# Redesigning a nanobody against glucose-1-phosphate adenylyltransferase

The starting design was a 126-residue nanobody that sat against a bacterial glucose-1-phosphate adenylyltransferase using all three CDRs. Every structure and outcome here was computed, and nothing was measured in an assay.

Target: MHETLTVILAGGMGSRLAPLTQDRAKPAVPFGGKYRIIDFTLSNCLHSGLRRILVLTQYKSHSLQKHLRDGWSIFNPELGEYITAVPPQMRKGETWYEGTADAIYQNLWLLTRSEAKYVVVLSGDHIYRMDYKPMLQQHKKTGADLTIACMKVLVEEASSFGVMDTDESRKIVSFQEKPTEPPTLADDPDKSLASMGIYIFSMDALTKALEDDALNERSSHDFGHDIILALSTVRKCMPISWF

Starting nanobody: DVQLVESGGGLVQAGGSLRVSCAASGRTSSIVAMGWFRQAPGKEREFVAAIIWEVGDTYYADSVKGRFTISRDSAKNTVYLQMNSLKPEDTAVYYCAAANFAMSSQLGRASSYHYWGQGTQVTVSS

Predicted complex (target, then binder):
Amino acid sequence: MHETLTVILAGGMGSRLAPLTQDRAKPAVPFGGKYRIIDFTLSNCLHSGLRRILVLTQYKSHSLQKHLRDGWSIFNPELGEYITAVPPQMRKGETWYEGTADAIYQNLWLLTRSEAKYVVVLSGDHIYRMDYKPMLQQHKKTGADLTIACMKVLVEEASSFGVMDTDESRKIVSFQEKPTEPPTLADDPDKSLASMGIYIFSMDALTKALEDDALNERSSHDFGHDIILALSTVRKCMPISWF
Amino acid sequence: DVQLVESGGGLVQAGGSLRVSCAASGRTSSIVAMGWFRQAPGKEREFVAAIIWEVGDTYYADSVKGRFTISRDSAKNTVYLQMNSLKPEDTAVYYCAAANFAMSSQLGRASSYHYWGQGTQVTVSS
Repeated sequence: MHETLTVILAGGMGSRLAPLTQDRAKPAVPFGGKYRIIDFTLSNCLHSGLRRILVLTQYKSHSLQKHLRDGWSIFNPELGEYITAVPPQMRKGETWYEGTADAIYQNLWLLTRSEAKYVVVLSGDHIYRMDYKPMLQQHKKTGADLTIACMKVLVEEASSFGVMDTDESRKIVSFQEKPTEPPTLADDPDKSLASMGIYIFSMDALTKALEDDALNERSSHDFGHDIILALSTVRKCMPISWF
Repeated sequence: DVQLVESGGGLVQAGGSLRVSCAASGRTSSIVAMGWFRQAPGKEREFVAAIIWEVGDTYYADSVKGRFTISRDSAKNTVYLQMNSLKPEDTAVYYCAAANFAMSSQLGRASSYHYWGQGTQVTVSS
């Protein structure tokens, strides 16, 4: 039974990666070089047993759809496995998504029809190797609304990340996206706690938070600014057994 | 841990060529990207080139594009920087760097890299 749905946010790839994709070295791998960065995330998903994957984009994705079909065809639809590129939804006749939360909110119908209990949210432009199973196990065991994968970074470099604070119970109490004056760790004033852009939500908590946020006209519809602190239990995960 | 050791630096005349190497050892299986930075006397460390290990995609600073080539030998866990048409302004200590997590848009930032070598001096005489 598939209790986990994976959502890969590829929306930022189009505008930032277009000049880079024109200058990339010719790929030596059969999957095509243009989308090779997302293949890191897809490979992590396969190795972690995540076999139901939605790839949300902010632009036309015919070449991405072809890449996914041609390069990632190992998914078995008879077992309910899939990888699907999902273009933007224009529910009001308006333009592209307004933020990370809005991207998922516009596609809530896909999430609810999956009947998944857990939603893994990933970025398609991050380069790392990770087994998501331990993080998913922690999320299930703690019963958290949200679990965020974190790493320690030097404070002078932390402005490139979502940066957070925790309380004594390891609950996240502050989240700042790309802060100009990043907070530091109480036990290490040279370091900040940075988000890796890897999230596990309980489906019910995510659905409620997004529906509530959509009714809030003052919201910027962003996970870091508007969603994370509205959830009752948000926990960090420090991926320590990478290999 | 990961250890990085650069080699191949030296003195070369303007217009010449030089290849520097960086061998990685230790827990190298987690490395996803490697790069080169340089620091001239009195200047900030600056990005030169990067390579994404598994897929071979390469990235270059504008000041070296077309003259420098980054490459890898996966069997030896080694990255190379081939420097052609060298100029006196290329004189610097060249540092090898490696990352086990990176954002593709941030490969030019020193903060993206978690492991650093000791550096190798490249001097280009006029």

Numbering is sequential along each chain, rather than following an antibody scheme. CDR3 lay along a target loop, with A102 and S104 forming backbone hydrogen bonds to the target's I127 and D125. Beside them, the nanobody's F101 packed against target H126, Y128, M151 and M196. In CDR1, V32 rested on target I127, Y128 and R129. In CDR2, I52, E54 and V55 gathered around target F40, and E54 formed a salt bridge with target R129.

Each round altered the nanobody and was compared with the baseline, the best design up to that point.

## Round 1: M103S

With M103S in CDR3, the design was predicted to bind about as tightly as before. The methionine had packed on target H126, whereas the short, polar serine only grazed D125 and H126. The pose shifted, and the nanobody's I52 picked up target I37, which may have offset the lost packing. The starting design remained the baseline.

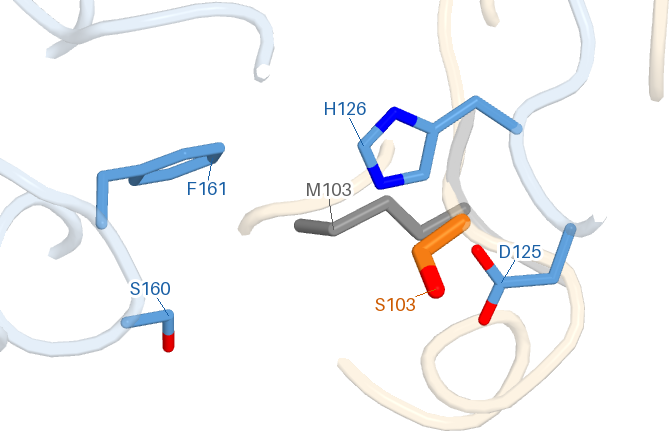
M103S near target D125 and H126, with the old side chain in gray, the new one in orange and target residues in blue. Here and below, any dashes link polar atoms that lie close in one sampled model; the description keeps to bonds found in a majority of the models.

## Round 2: V55Q

V55Q, in CDR2, left predicted binding essentially unchanged. Glutamine kept the valine's contact with target F40, added packing on R36 and hydrogen-bonded to the R36 backbone. An amide gives up bonds to water to make such a contact, which could explain the lack of a net gain. Valine stayed.

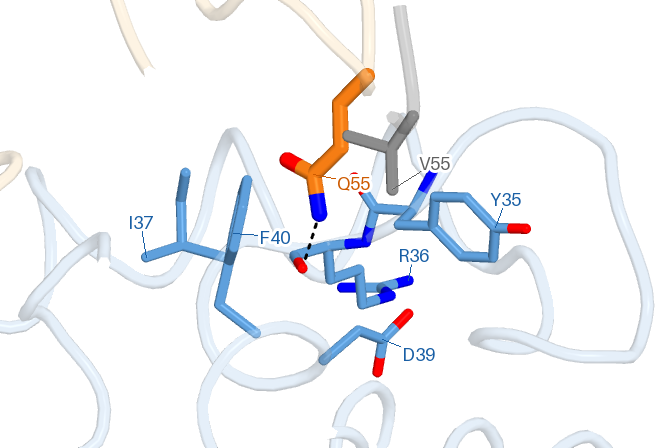
V55Q beside target Y35, R36 and F40.

## Round 3: F101Y

The CDR3 substitution F101Y made no real difference to predicted binding. Tyrosine packed on the same target residues as phenylalanine and added a hydrogen bond to H126. Elsewhere, the nanobody's I52 reached target I37, and its R109 formed a salt bridge with target E157. The site apparently accepted either ring without rewarding the hydroxyl, and phenylalanine was retained.

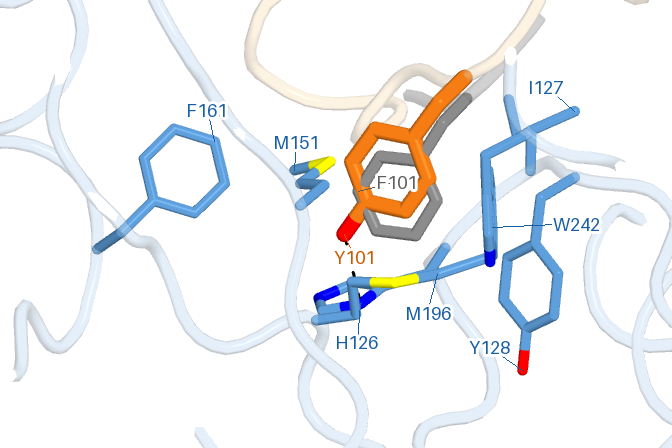
F101Y among target H126, Y128, M151 and M196.

## Round 4: S30A

Predicted binding held roughly level with S30A in CDR1. Serine had only brushed target R129, W242 and F243, and alanine made no lasting contact. The pose moved, and the nanobody's E54 came off target F40. The serine hydroxyl seemed to contribute little, and the baseline stood.

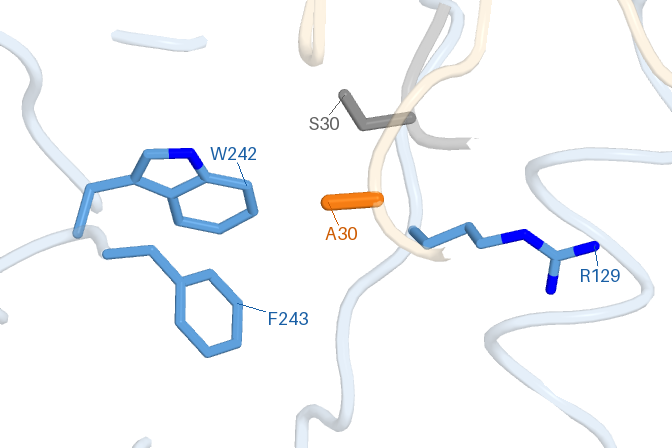
S30A near target R129, W242 and F243.

## Round 5: S30I and D57F

Combining S30I in CDR1 with D57F in CDR2 gave a design predicted to bind much like the baseline. In a shifted pose, I30 packed on target S241. F57, replacing an aspartate that had hardly reached target I37, lay against the target's V29, F31, Y35 and I37. That hydrophobic patch suits an aromatic ring chemically, so the contacts do not explain the flat result. Neither substitution was kept.

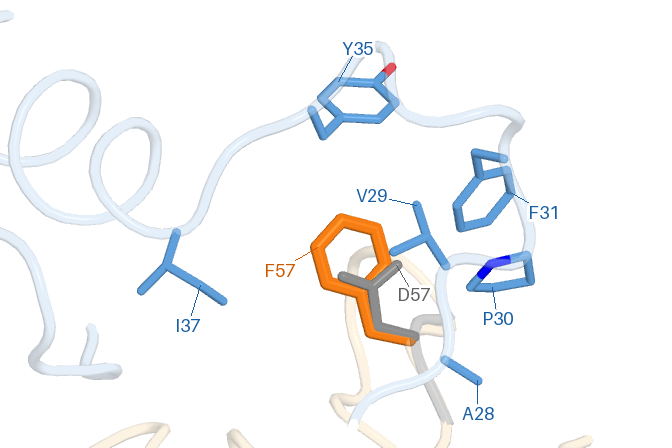
D57F by target V29, F31, Y35 and I37, with the old binder laid onto the new pose.

## Round 6: F101T and A102G

F101T and A102G, neighbors in CDR3, were together predicted to bind far more weakly. The variant could not be placed reliably, so its contacts are unknown. Threonine removed the ring that had rested on target H126, Y128, M151 and M196, while glycine may have loosened the backbone that bonded to target I127. Either or both could have been responsible, and the pair was discarded.

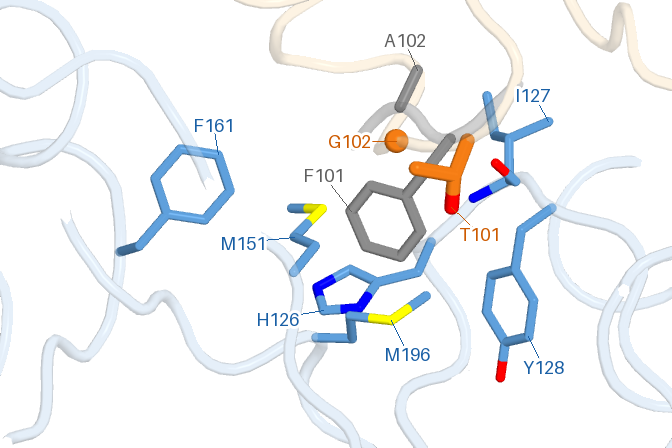
F101T and A102G near target H126, I127, Y128 and M151, with the variant laid onto the earlier design's pose.

## Round 7: N100Y and M103S

The design carrying N100Y and M103S in CDR3 was predicted to bind more tightly. Asparagine had only skimmed target I127, Y128 and W242, but tyrosine packed on W242, whose broad indole is a natural partner for another ring. The pose shifted, and S103 hydrogen-bonded to target D125 in place of methionine's packing on H126.

M103S alone had been neutral, which suggests the gain came from the tyrosine or from the two acting together. N100Y was never tried by itself. Both entered the baseline.

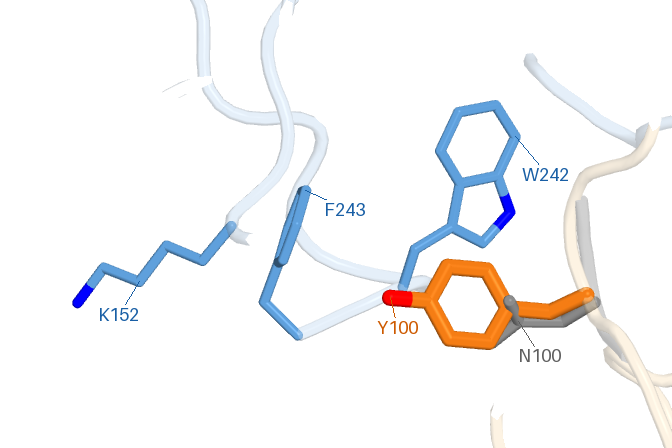
N100Y next to target K152, W242 and F243.

## Round 8: A102V

A102V, also in CDR3, was predicted to bind more tightly than the new baseline. Valine preserved alanine's backbone hydrogen bond with target I127 and added side-chain packing on that residue as the pose adjusted. The added hydrophobic contact probably helped, as might valine's preference for an extended backbone. It was carried forward.

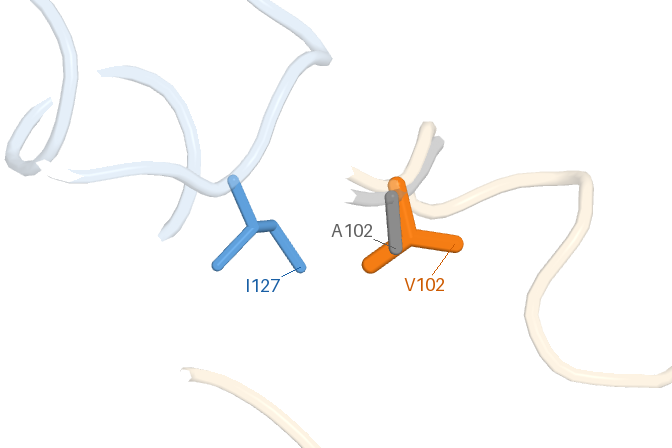
A102V against target I127.

## Round 9: V32T

With V32T in CDR1, the nanobody was predicted to bind more weakly. Threonine still packed on target I127 and Y128 and gained a hydrogen bond to the I127 backbone, but the pose shifted and packing on R129 was lost. The two side chains have nearly the same shape, so the likely lesson was that this spot preferred a methyl to a hydroxyl. Valine stayed.

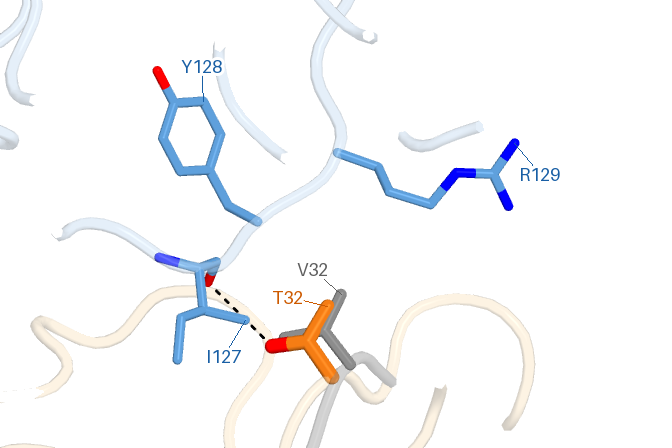
V32T beside target I127, Y128 and R129.

## Round 10: S103T

S103T in CDR3 also yielded a design predicted to bind more weakly. Serine's hydrogen bond to target D125 gave way to packing on H126, and in the altered pose the nanobody's V32 touched target F40. Methionine had been tolerated here in the starting design, so size alone seems an unlikely cause. Threonine's branch near the backbone may have disturbed the local geometry. The baseline kept serine.

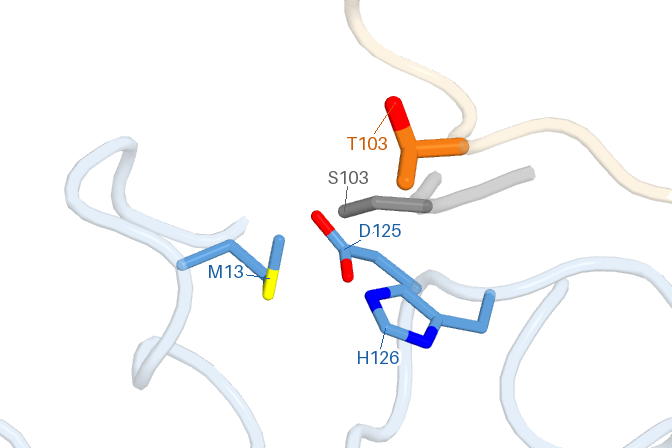
S103T near target D125 and H126.

## Round 11: E54V and F101I

Pairing E54V in CDR2 with F101I in CDR3 weakened predicted binding. Glutamate had packed on target F40 and formed the salt bridge with R129, while valine had no stable contact. Isoleucine held on to target Y128, M151 and M196 but lost H126. The pose also moved, and the nanobody's R109 lost its hydrogen bond to target S160. The missing charge and the missing ring were both plausible causes, and neither substitution was adopted.

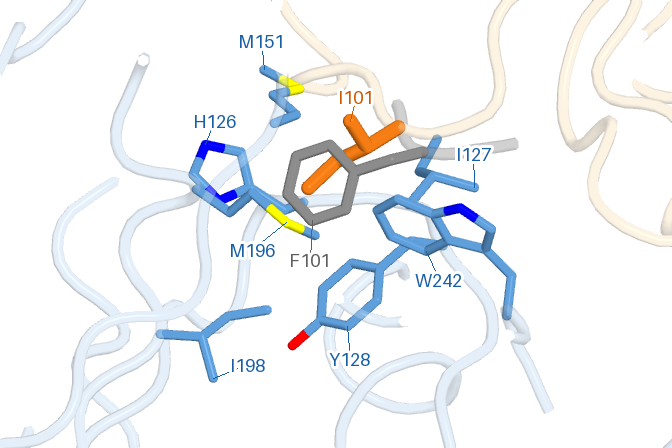
F101I among target H126, Y128, M151 and M196.

## Round 12: Y59W

For Y59W in CDR2, the predicted binding strength was about the same. Tyrosine had just reached target I37, and after a shift in pose tryptophan merely grazed P19 and D23. The position seemed too peripheral for a larger ring to matter, so the baseline was unchanged.

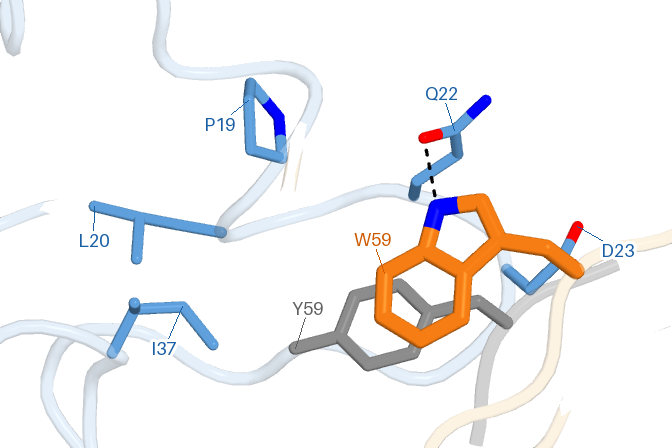
Y59W near target P19, D23 and I37.

## Round 13: I31D and W53A

I31D in CDR1 plus W53A in CDR2 produced a variant predicted to bind far more weakly. No trustworthy pose emerged. In the baseline, I31 had only lightly touched target R129 and W53 had no persistent target contact, so direct contacts do not account for the drop. One or both hydrophobic side chains may have supported the nanobody's own loops. Both original residues were kept.

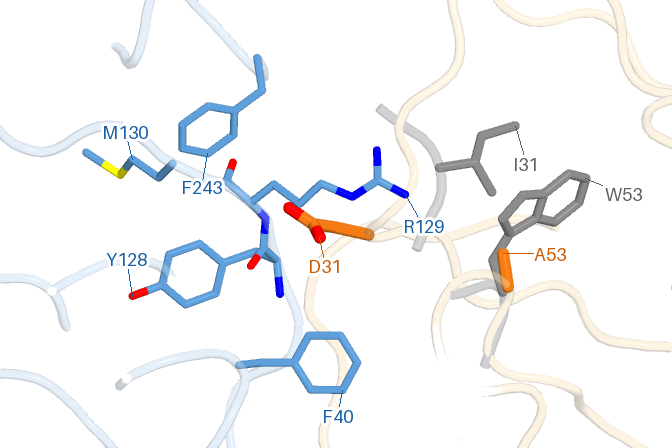
I31D and W53A with target F40, Y128 and R129, the variant laid onto the earlier design's pose.

## Round 14: A33I

The CDR1 substitution A33I was predicted to bind more tightly. Neither alanine nor isoleucine made steady contact with the target. Elsewhere, the nanobody's V55 gained packing on target Y35, and its D57 lost a salt bridge with target R36. The effect was presumably indirect, perhaps through fuller packing between the CDRs. Isoleucine joined the baseline.

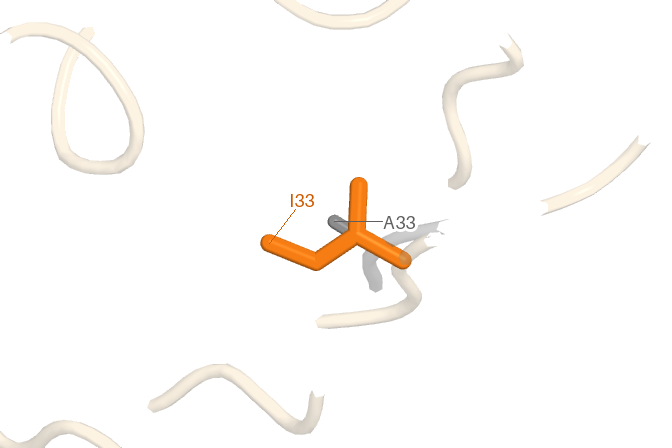
A33I, with no target residue close enough to be drawn.

## The resulting design

The best design carried A33I, N100Y, A102V and M103S. It had a confidently modelled interface and was predicted to bind far more tightly than the starting nanobody.

Final nanobody: DVQLVESGGGLVQAGGSLRVSCAASGRTSSIVIMGWFRQAPGKEREFVAAIIWEVGDTYYADSVKGRFTISRDSAKNTVYLQMNSLKPEDTAVYYCAAAYFVSSSQLGRASSYHYWGQGTQVTVSS

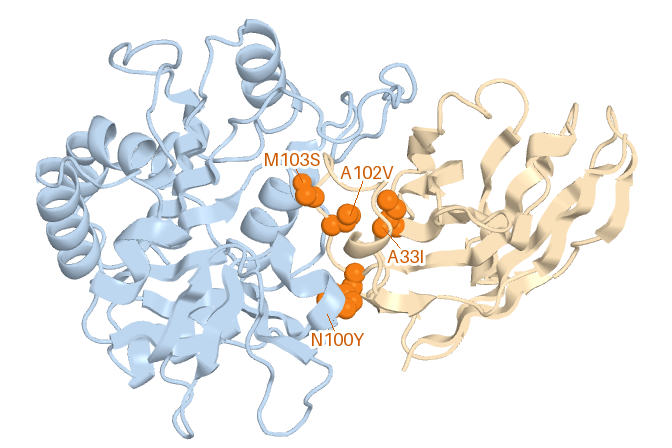
The whole final complex, with the target in pale blue, the nanobody in pale orange and side chains that differ from the start as orange spheres.

## What this target wants

The predictions favored a CDR3 anchored to the target's D125–R129 loop by backbone hydrogen bonds from nanobody positions 102 and 104. Around that anchor, they favored valine at 102 and 32 against target I127, phenylalanine or tyrosine at 101 on the H126, Y128, M151 and M196 patch, and tyrosine at 100 against W242, accompanied by serine at 103. The best design also kept I52 on target F40 and I127, and E54 paired with target R129. Away from the target, isoleucine was preferred to alanine at nanobody position 33.

The models disfavored threonine at 32 or 103. More tentatively, since these came in pairs, they warned against losing the ring at 101, the acid at 54 or the hydrophobic bulk at 31 and 53, and against glycine at 102. The changes tried at 30, 55, 57 and 59 brought no predicted gain, even where they added contacts.